Substitutions in a nanobody designed against a DUF1883 domain-containing protein

Target, a DUF1883 domain-containing protein: MDFLHKELHLRAGDIVEVHASHPCIILVMEAAEFERYRRGGKHRCHHGGYFAVLPARITTPDDGVWHIVIDAGRFMPDLSHDIRIYPV

Starting nanobody binder, numbered sequentially: EVQLVESGGGVVQPGGSLRLSCAASGFTSIILLSYWYRQAAGIERELIASIFLDGIPLYVKSVKGRFTISRDNSENTMYLQMNSLRAEDTGLYYCATKSVEPALMIFDRHWGQGTLVTVSS

The predicted pose of the binder on its target:
Amino acid sequence: MDFLHKELHLRAGDIVEVHASHPCIILVMEAAEFERYRRGGKHRCHHGGYFAVLPARITTPDDGVWHIVIDAGRFMPDLSHDIRIYPV
Amino acid sequence: EVQLVESGGGVVQPGGSLRLSCAASGFTSIILLSYWYRQAAGIERELIASIFLDGIPLYVKSVKGRFTISRDNSENTMYLQMNSLRAEDTGLYYCATKSVEPALMIFDRHWGQGTLVTVSS
Repeated sequence: MDFLHKELHLRAGDIVEVHASHPCIILVMEAAEFERYRRGGKHRCHHGGYFAVLPARITTPDDGVWHIVIDAGRFMPDLSHDIRIYPV
Repeated sequence: EVQLVESGGGVVQPGGSLRLSCAASGFTSIILLSYWYRQAAGIERELIASIFLDGIPLYVKSVKGRFTISRDNSENTMYLQMNSLRAEDTGLYYCATKSVEPALMIFDRHWGQGTLVTVSS
């Protein structure tokens, strides 16, 4: 598997900080879009892109289940990461 | 629609060099990450190198020091310079991309058709 994935239950306004040891693509999406991502299809994200400077800070737009993907560009077993949540 | 067009494959002797190109055409997408994969007969496809939008490259150990991935920031074109080629480098080389249409935050993946590299004496 060439990405890391975390499913989070969040409230609107929670701040999500994504820390990683290497530059990476970070994607933040709802469950239906994560299913499209897993199948290799087009998908829409609330937030996403390439992050050369970390951590990434994302404000959660709505209460619900959110999927965070970290994609380091190849299989990277030595990638370390930490996802921190700061409640509203 | 994004299309990927590979070129530069061919036959070369051991110790020789080849330069592969992957030209992306078709539209408003920004290419966040580009990859080279290779596949030898009877073997699973393997990722060998990748490069991010800002030019940061990643390599697997078997090609590090011999292969160089690069991208032209102005042209959506990626290259693979292959030096010190060995018989085990023979295979079909594919480029692939991950891209985003930034106005809609729509992400997608694309694959090329492959270009054959043969290293033989």

All structures and effects on binding are computed, not measured.

Mutant 1 carries p.Leu104Asp, p.Phe107Thr and p.Arg109Val in CDR3 of the starting binder, the initial template. Leu104, Phe107 and Arg109 hydrogen-bond to target Arg44, His43 and Tyr37, respectively, and Phe107 also rests against target Leu27, His43, Cys45 and Gly48. Following these substitutions, the complex shows greatly impaired predicted binding. No reliable pose emerges; loss of the aromatic ring may contribute.

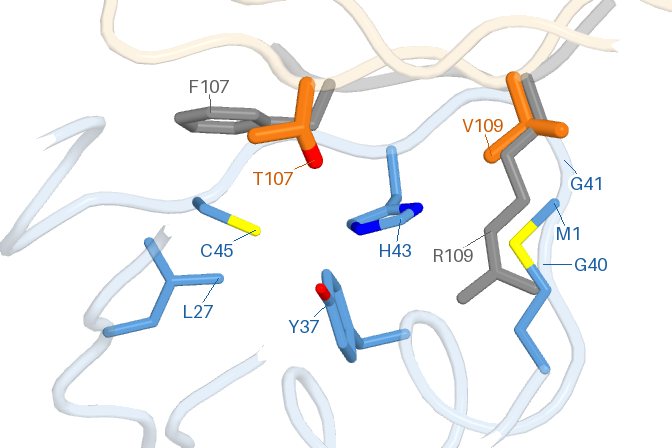
Binder p.Phe107Thr and p.Arg109Val (old side chains gray, new orange) with target Leu27, Tyr37, His43 and Cys45 (blue). Only one of the repeated predictions is pictured each time, with dashes for its possible hydrogen bonds; a bond that most other predictions lack is treated as absent in the text.

Mutant 2 carries p.Leu58Asn in CDR2, where leucine contacts target Gly73, Arg74 and Met76. Predicted affinity, with the template as reference, decreases sharply. The binder cannot be placed with confidence, suggesting that in this background a polar amide does not replace leucine's nonpolar packing.

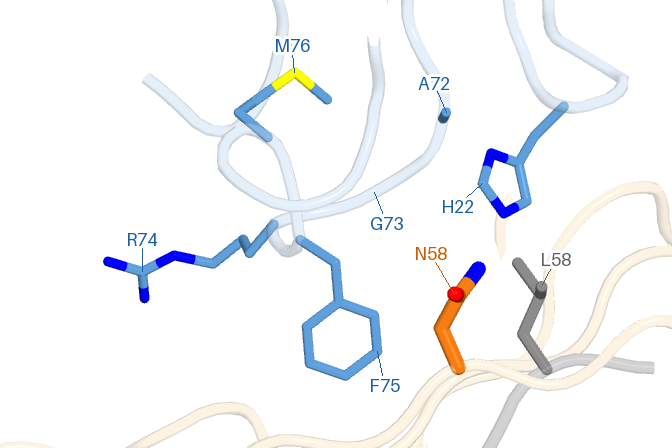
Binder p.Leu58Asn with target Gly73, Arg74 and Met76.

Mutant 3 combines p.Leu58Asn with p.Pro57Lys, at a CDR2 position lacking steady contact, and p.Leu104Pro, where the backbone bonds to target Arg44. When these are introduced into the template, modelled binding declines steeply. The new contacts are uncertain, but p.Leu58Asn alone could account for the loss.

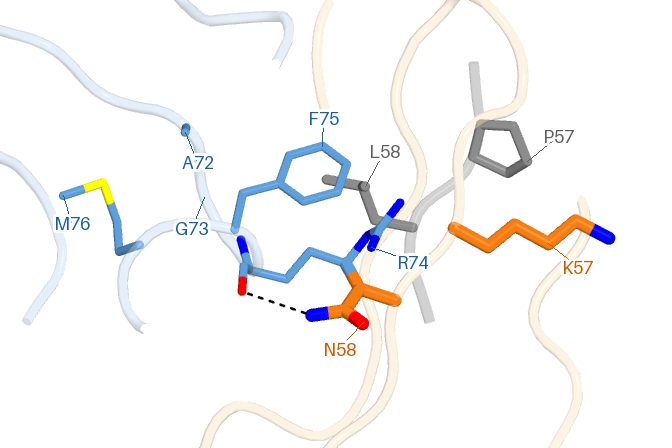
Binder p.Leu58Asn and p.Pro57Lys with target Ala72 to Met76.

Mutant 4 carries p.Leu33Ile in CDR1, where leucine touches target Ile25 and Gly73. Given this substitution, the binder is expected to bind far worse. No dependable complex results. Isoleucine is similarly hydrophobic but branches nearer the backbone, so shape probably matters here.

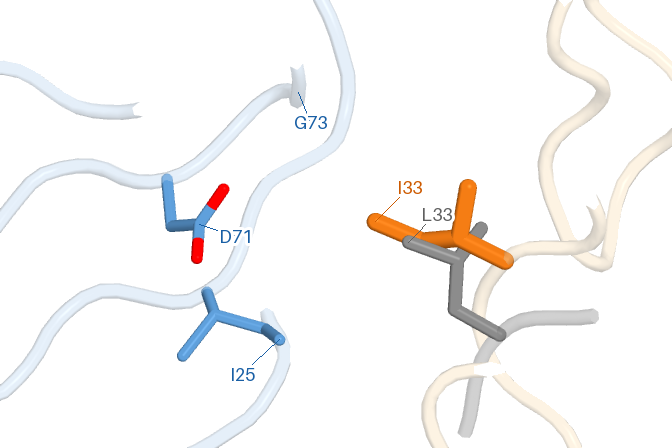
Binder p.Leu33Ile with target Ile25, Asp71 and Gly73.

Mutant 5 carries p.Leu32Ile at the adjacent CDR1 leucine, which lies against target Gly49. Engineered into the template, it greatly loosens predicted binding. The pose is unresolved; the shifted branch may hinder a close approach to the glycine.

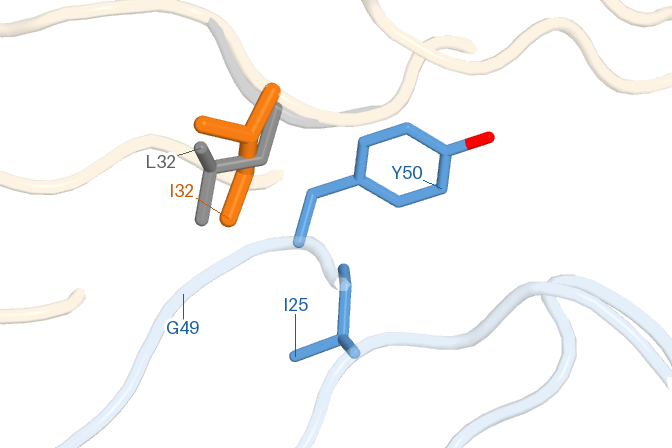
Binder p.Leu32Ile, overlaid on the template pose, with target Ile25, Gly49 and Tyr50.

Mutant 6 joins p.Leu58Asn to p.Ala103Pro and p.Arg109Thr in CDR3. Ala103 has no persistent contact, whereas Arg109 bonds to the backbone of target Tyr37. Following these substitutions, computed binding is severely impaired. The interface is undefined, and p.Leu58Asn may again be sufficient explanation.

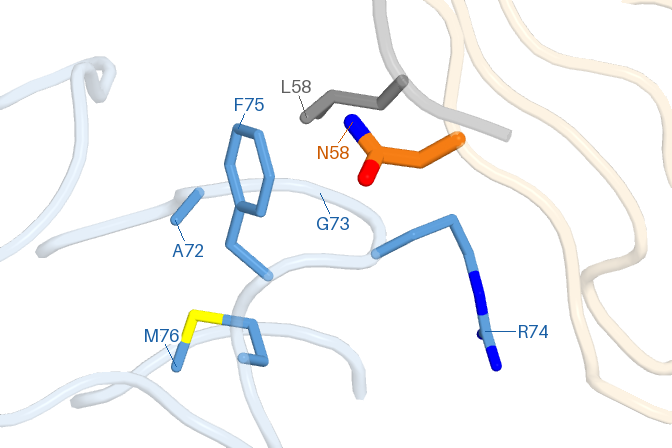
Binder p.Leu58Asn with target Ala72 to Met76.

Mutant 7 carries p.Leu53Ile in CDR2, where leucine only grazes target Tyr50. Predicted affinity increases relative to the template. Ile53 now packs against that tyrosine, suggesting that its branching presents nonpolar surface to the ring more effectively. This mutant becomes the template.

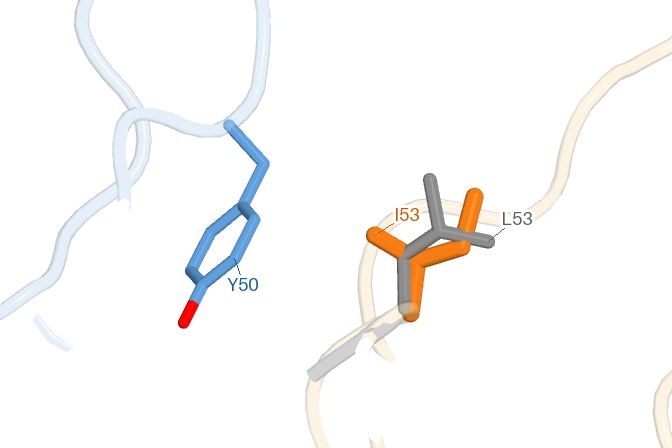
Binder p.Leu53Ile with target Tyr50.

Mutant 8 carries p.Leu32Lys, p.Leu33Lys and p.Ile53Leu. The two leucines together cover target Ile25, Gly49 and Gly73, and Ile53 meets target Tyr50. When these substitutions are introduced, modelled binding declines greatly, with no trustworthy pose. Two charges probably suit this uncharged patch poorly, and the gain at binder position 53 is undone.

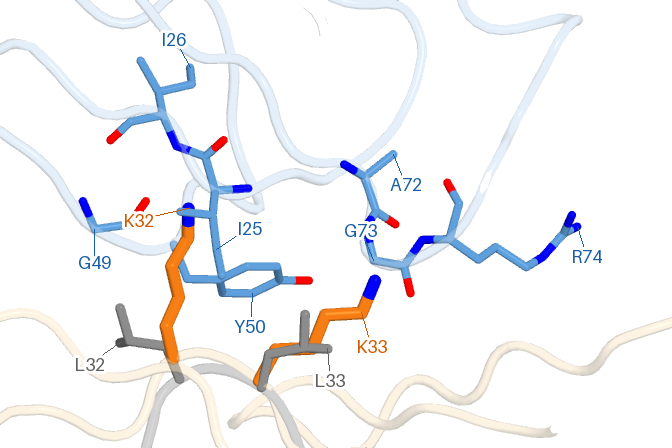
Binder p.Leu32Lys and p.Leu33Lys, overlaid on the template pose, with target Ile25, Gly49 and Gly73.

Mutant 9 carries p.Phe52Leu and p.Asp54Asn in CDR2 and p.Asp108Leu in CDR3. Phe52 contacts target Cys24, Ile25, Tyr50 and Ala72, Asp54 hydrogen-bonds to target Tyr50, and Asp108 adjoins target Lys42. With these changes, the binder is predicted to bind much worse. Its placement is uncertain; losing the ring or either negative charge could be responsible.

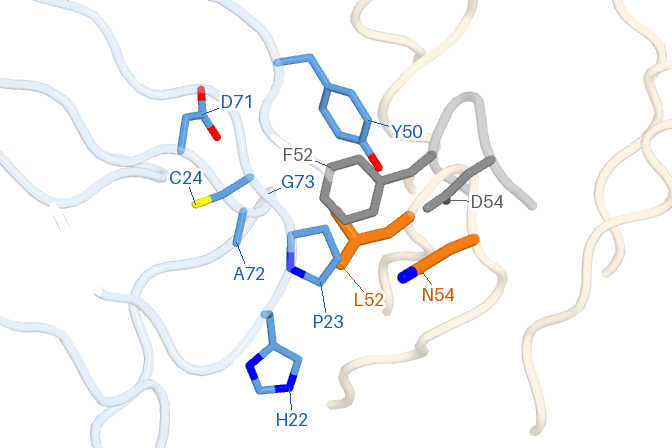
Binder p.Phe52Leu and p.Asp54Asn with target Cys24, Tyr50 and Ala72.

Mutant 10 carries p.Lys98Ile and p.Ile106His in CDR3. Lys98 forms a salt bridge with target Asp71, and Ile106 lies along target Lys42 and Arg44. Engineered into the template, the pair markedly loosens computed binding. No clear pose remains. Isoleucine cannot keep the salt bridge, and histidine may fit poorly beside two basic side chains.

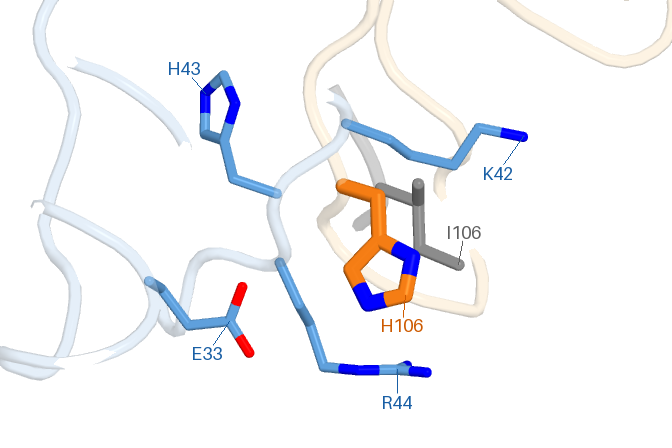
Binder p.Ile106His, overlaid on the template pose, with target Lys42 and Arg44.

Mutant 11 carries p.Ile56Val in CDR2 and p.Arg109Tyr. Ile56 touches target Pro23, while Arg109 bonds to target Tyr37 and contacts Gly40. Following these substitutions, the complex shows improved predicted binding. Tyr109 packs against target Tyr37, Gly41 and His43 and hydrogen-bonds to the histidine. Val56 merely brushes target Tyr50, and binder Leu32 loses target Ile25. The new ring plausibly helps, although neither substitution is isolated. Both enter the template.

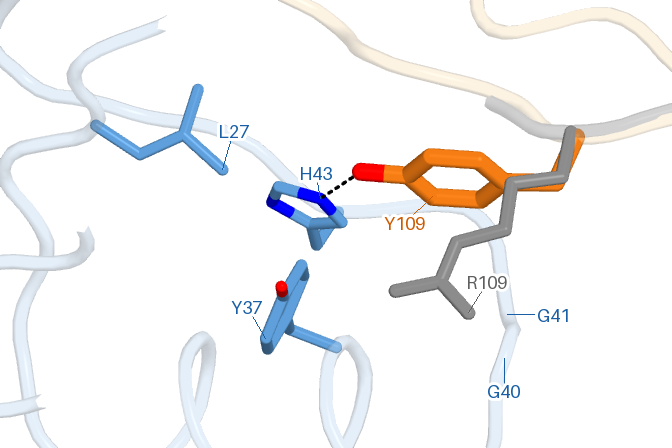
Binder p.Arg109Tyr with target Tyr37, Gly40, Gly41 and His43.

Mutant 12 carries p.Tyr59Ile in CDR2 and p.Phe107Thr. The Tyr59 backbone bonds to target Arg74, and Phe107 sits among target Leu27, His43, Cys45 and Gly48. Against the template, predicted affinity decreases greatly. The contacts are indeterminate, but threonine is probably too small to replace the ring.

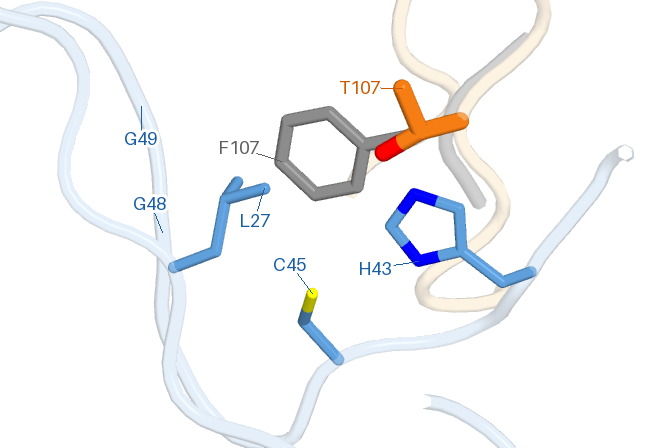
Binder p.Phe107Thr, overlaid on the template pose, with target Leu27, His43 and Cys45.

Mutant 13 carries p.Tyr59Asp, at the position bonded to target Arg74, and p.Asp108Glu, where aspartate now forms a salt bridge with target Lys42. When both are introduced, modelled binding declines sharply. Glu108 keeps the bridge, but Asp59 scarcely reaches Arg74, and binder Ser50 loses its hydrogen bond to target Gly73. Binder Leu32 and Lys98 gain contacts with target Ile25 and Met1, respectively, which apparently fail to offset the disturbance in CDR2.

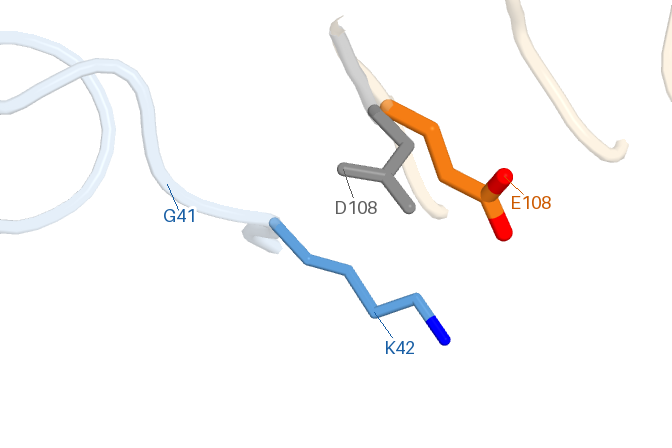
Binder p.Asp108Glu with target Gly41 and Lys42.

Mutant 14 carries p.Phe52Leu and p.Phe107Met, replacing one ring against target Ile25, Tyr50 and Ala72 and another beside target Leu27 and His43. Given both, the binder is expected to bind far worse. No convincing pose is found, suggesting that hydrophobicity alone is insufficient at one or both sites.

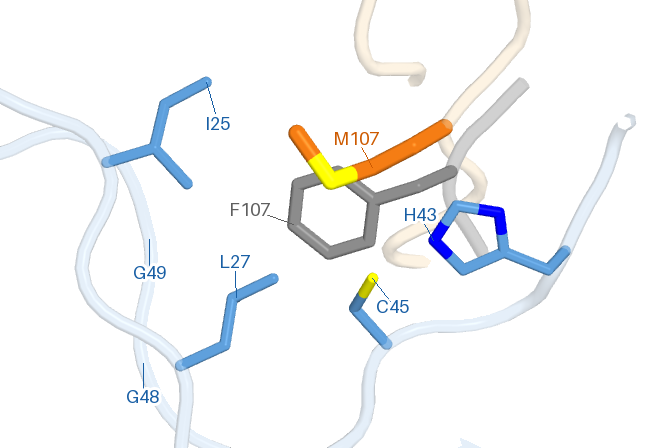
Binder p.Phe107Met with target Leu27, His43, Cys45 and Gly48.

Mutant 15 carries p.Val56Ile, p.Leu58Asn and p.Lys98Tyr. Val56 skims target Tyr50, Leu58 contacts target Gly73, Arg74 and Met76, and Lys98 pairs with target Asp71. Engineered into the template, the combination tightens predicted binding. Ile56 regains target Pro23, Asn58 hydrogen-bonds to the backbone of target Ala72 and touches Arg74, and Tyr98 both packs against and hydrogen-bonds to target His43. Elsewhere, target Ile25 passes from binder Leu33 to Leu32, binder Tyr109 trades target Tyr37 for Gly40, and binder Asp108 loses its salt bridge. The new hydrogen bonds may outweigh the losses, but no single substitution can be credited, and the effect of Asn58 appears to depend on the surrounding sequence. All three enter the template.

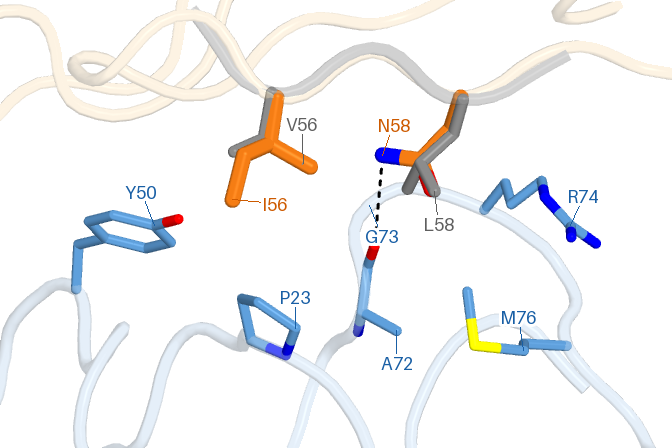
Binder p.Leu58Asn and p.Val56Ile with target Pro23, Tyr50, Ala72 and Arg74.

Mutant 16 carries p.Ile53Leu, at the contact with target Tyr50, and p.Phe107Val, at the ring beside target Leu27 and His43. Following these substitutions, computed binding is heavily impaired. The geometry is uncertain; leucine was already less favored at position 53, and valine probably leaves the ring's space underfilled.

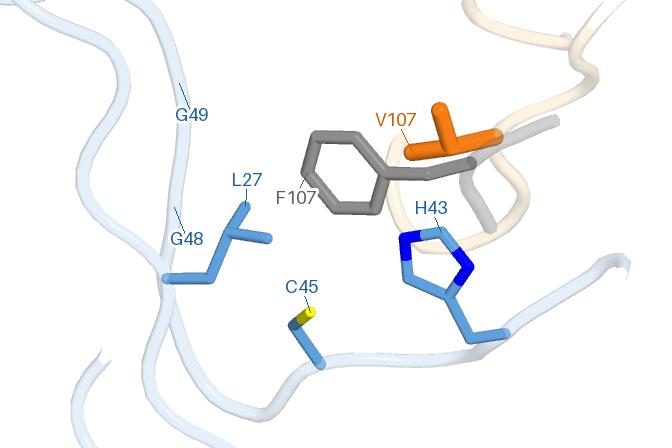
Binder p.Phe107Val, overlaid on the template pose, with target Leu27, His43 and Cys45.

Mutant 17 carries p.Leu33Asp, where leucine touches target Gly73, and p.Phe107Arg, again at the ring beside target Leu27. Predicted affinity falls far below that of the template. No reliable arrangement emerges, possibly because charged groups are costly to bury at these packing sites.

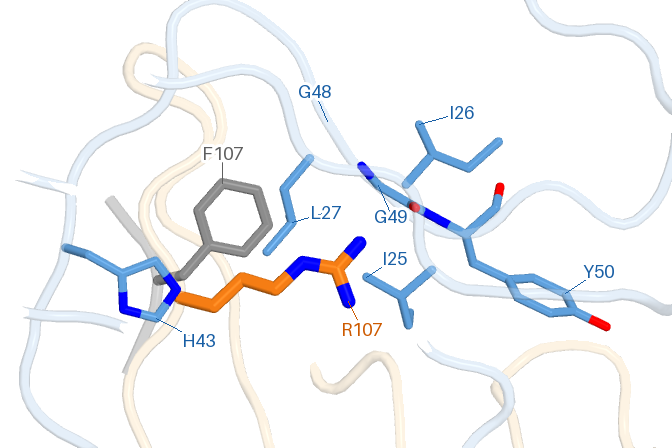
Binder p.Phe107Arg, overlaid on the template pose, with target Leu27, His43 and Gly48.

Mutant 18 carries p.Leu33Tyr, p.Ser50Arg and p.Asp54Leu. Leu33 touches target Gly73, Ser50 in CDR2 bonds to that glycine's backbone, and Asp54 bonds to target Tyr50. When these substitutions are introduced, modelled binding declines greatly. Tyr33 meets target Ile25 and hydrogen-bonds to Asp71, which also forms a salt bridge with binder Arg50, and several binder residues gain target Phe75. However, Leu54 touches target Tyr50 without bonding, and binder Phe52 loses target Pro23, Cys24 and Ala72. The bulkier residues may displace CDR2 despite adding contacts.

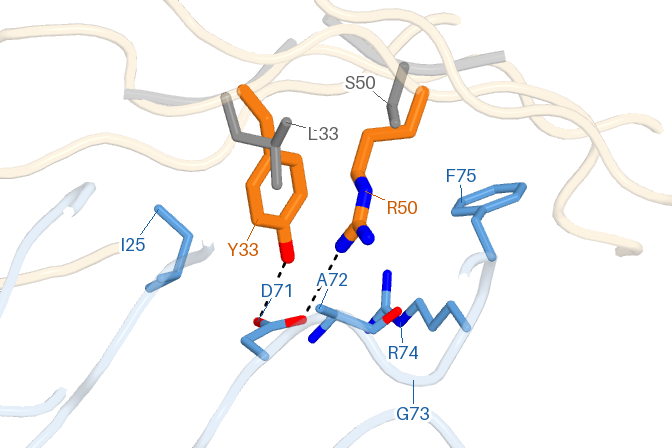
Binder p.Ser50Arg and p.Leu33Tyr with target Ile25, Asp71, Gly73 and Phe75.

Mutant 15 ranks best overall, with predicted binding far better than that of the start, from which it differs by p.Leu53Ile, p.Leu58Asn, p.Lys98Tyr and p.Arg109Tyr.

Its sequence: EVQLVESGGGVVQPGGSLRLSCAASGFTSIILLSYWYRQAAGIERELIASIFIDGIPNYVKSVKGRFTISRDNSENTMYLQMNSLRAEDTGLYYCATYSVEPALMIFDYHWGQGTLVTVSS

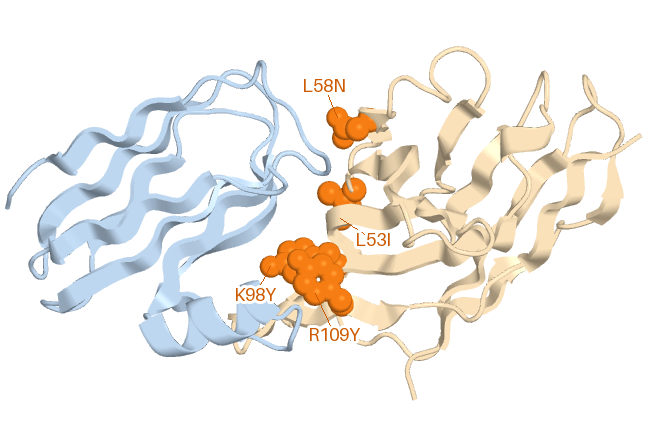
The whole final complex, with target pale blue, binder pale orange and side chains that differ from the start as orange spheres.

The predictions favor a binder with two aromatic anchors: Phe52 against target Pro23 to Ile25, Tyr50 and Ala72, and Phe107 against target Leu27, His43, Cys45 and Gly48. In CDR3, Met105 and Phe107 pair backbone to backbone with the target strand at Cys45 and His43, while Ile106 and Asp108 contact target Lys42. Aliphatic shape matters, with single substitutions supporting leucine at binder positions 32 and 33 and isoleucine at 53. Small polar side chains at binder positions 50 and 54 supply hydrogen bonds to target Gly73 and Tyr50. Binder Asn58, Tyr98 and Tyr109 are supported only in combinations, and Asn58 is strongly disfavored on its own in the starting binder. The predictions also argue against replacing either anchor, placing charges at binder positions 32, 33 or 59, or adding bulk at 33 and 50, although that evidence comes from mutants with several substitutions.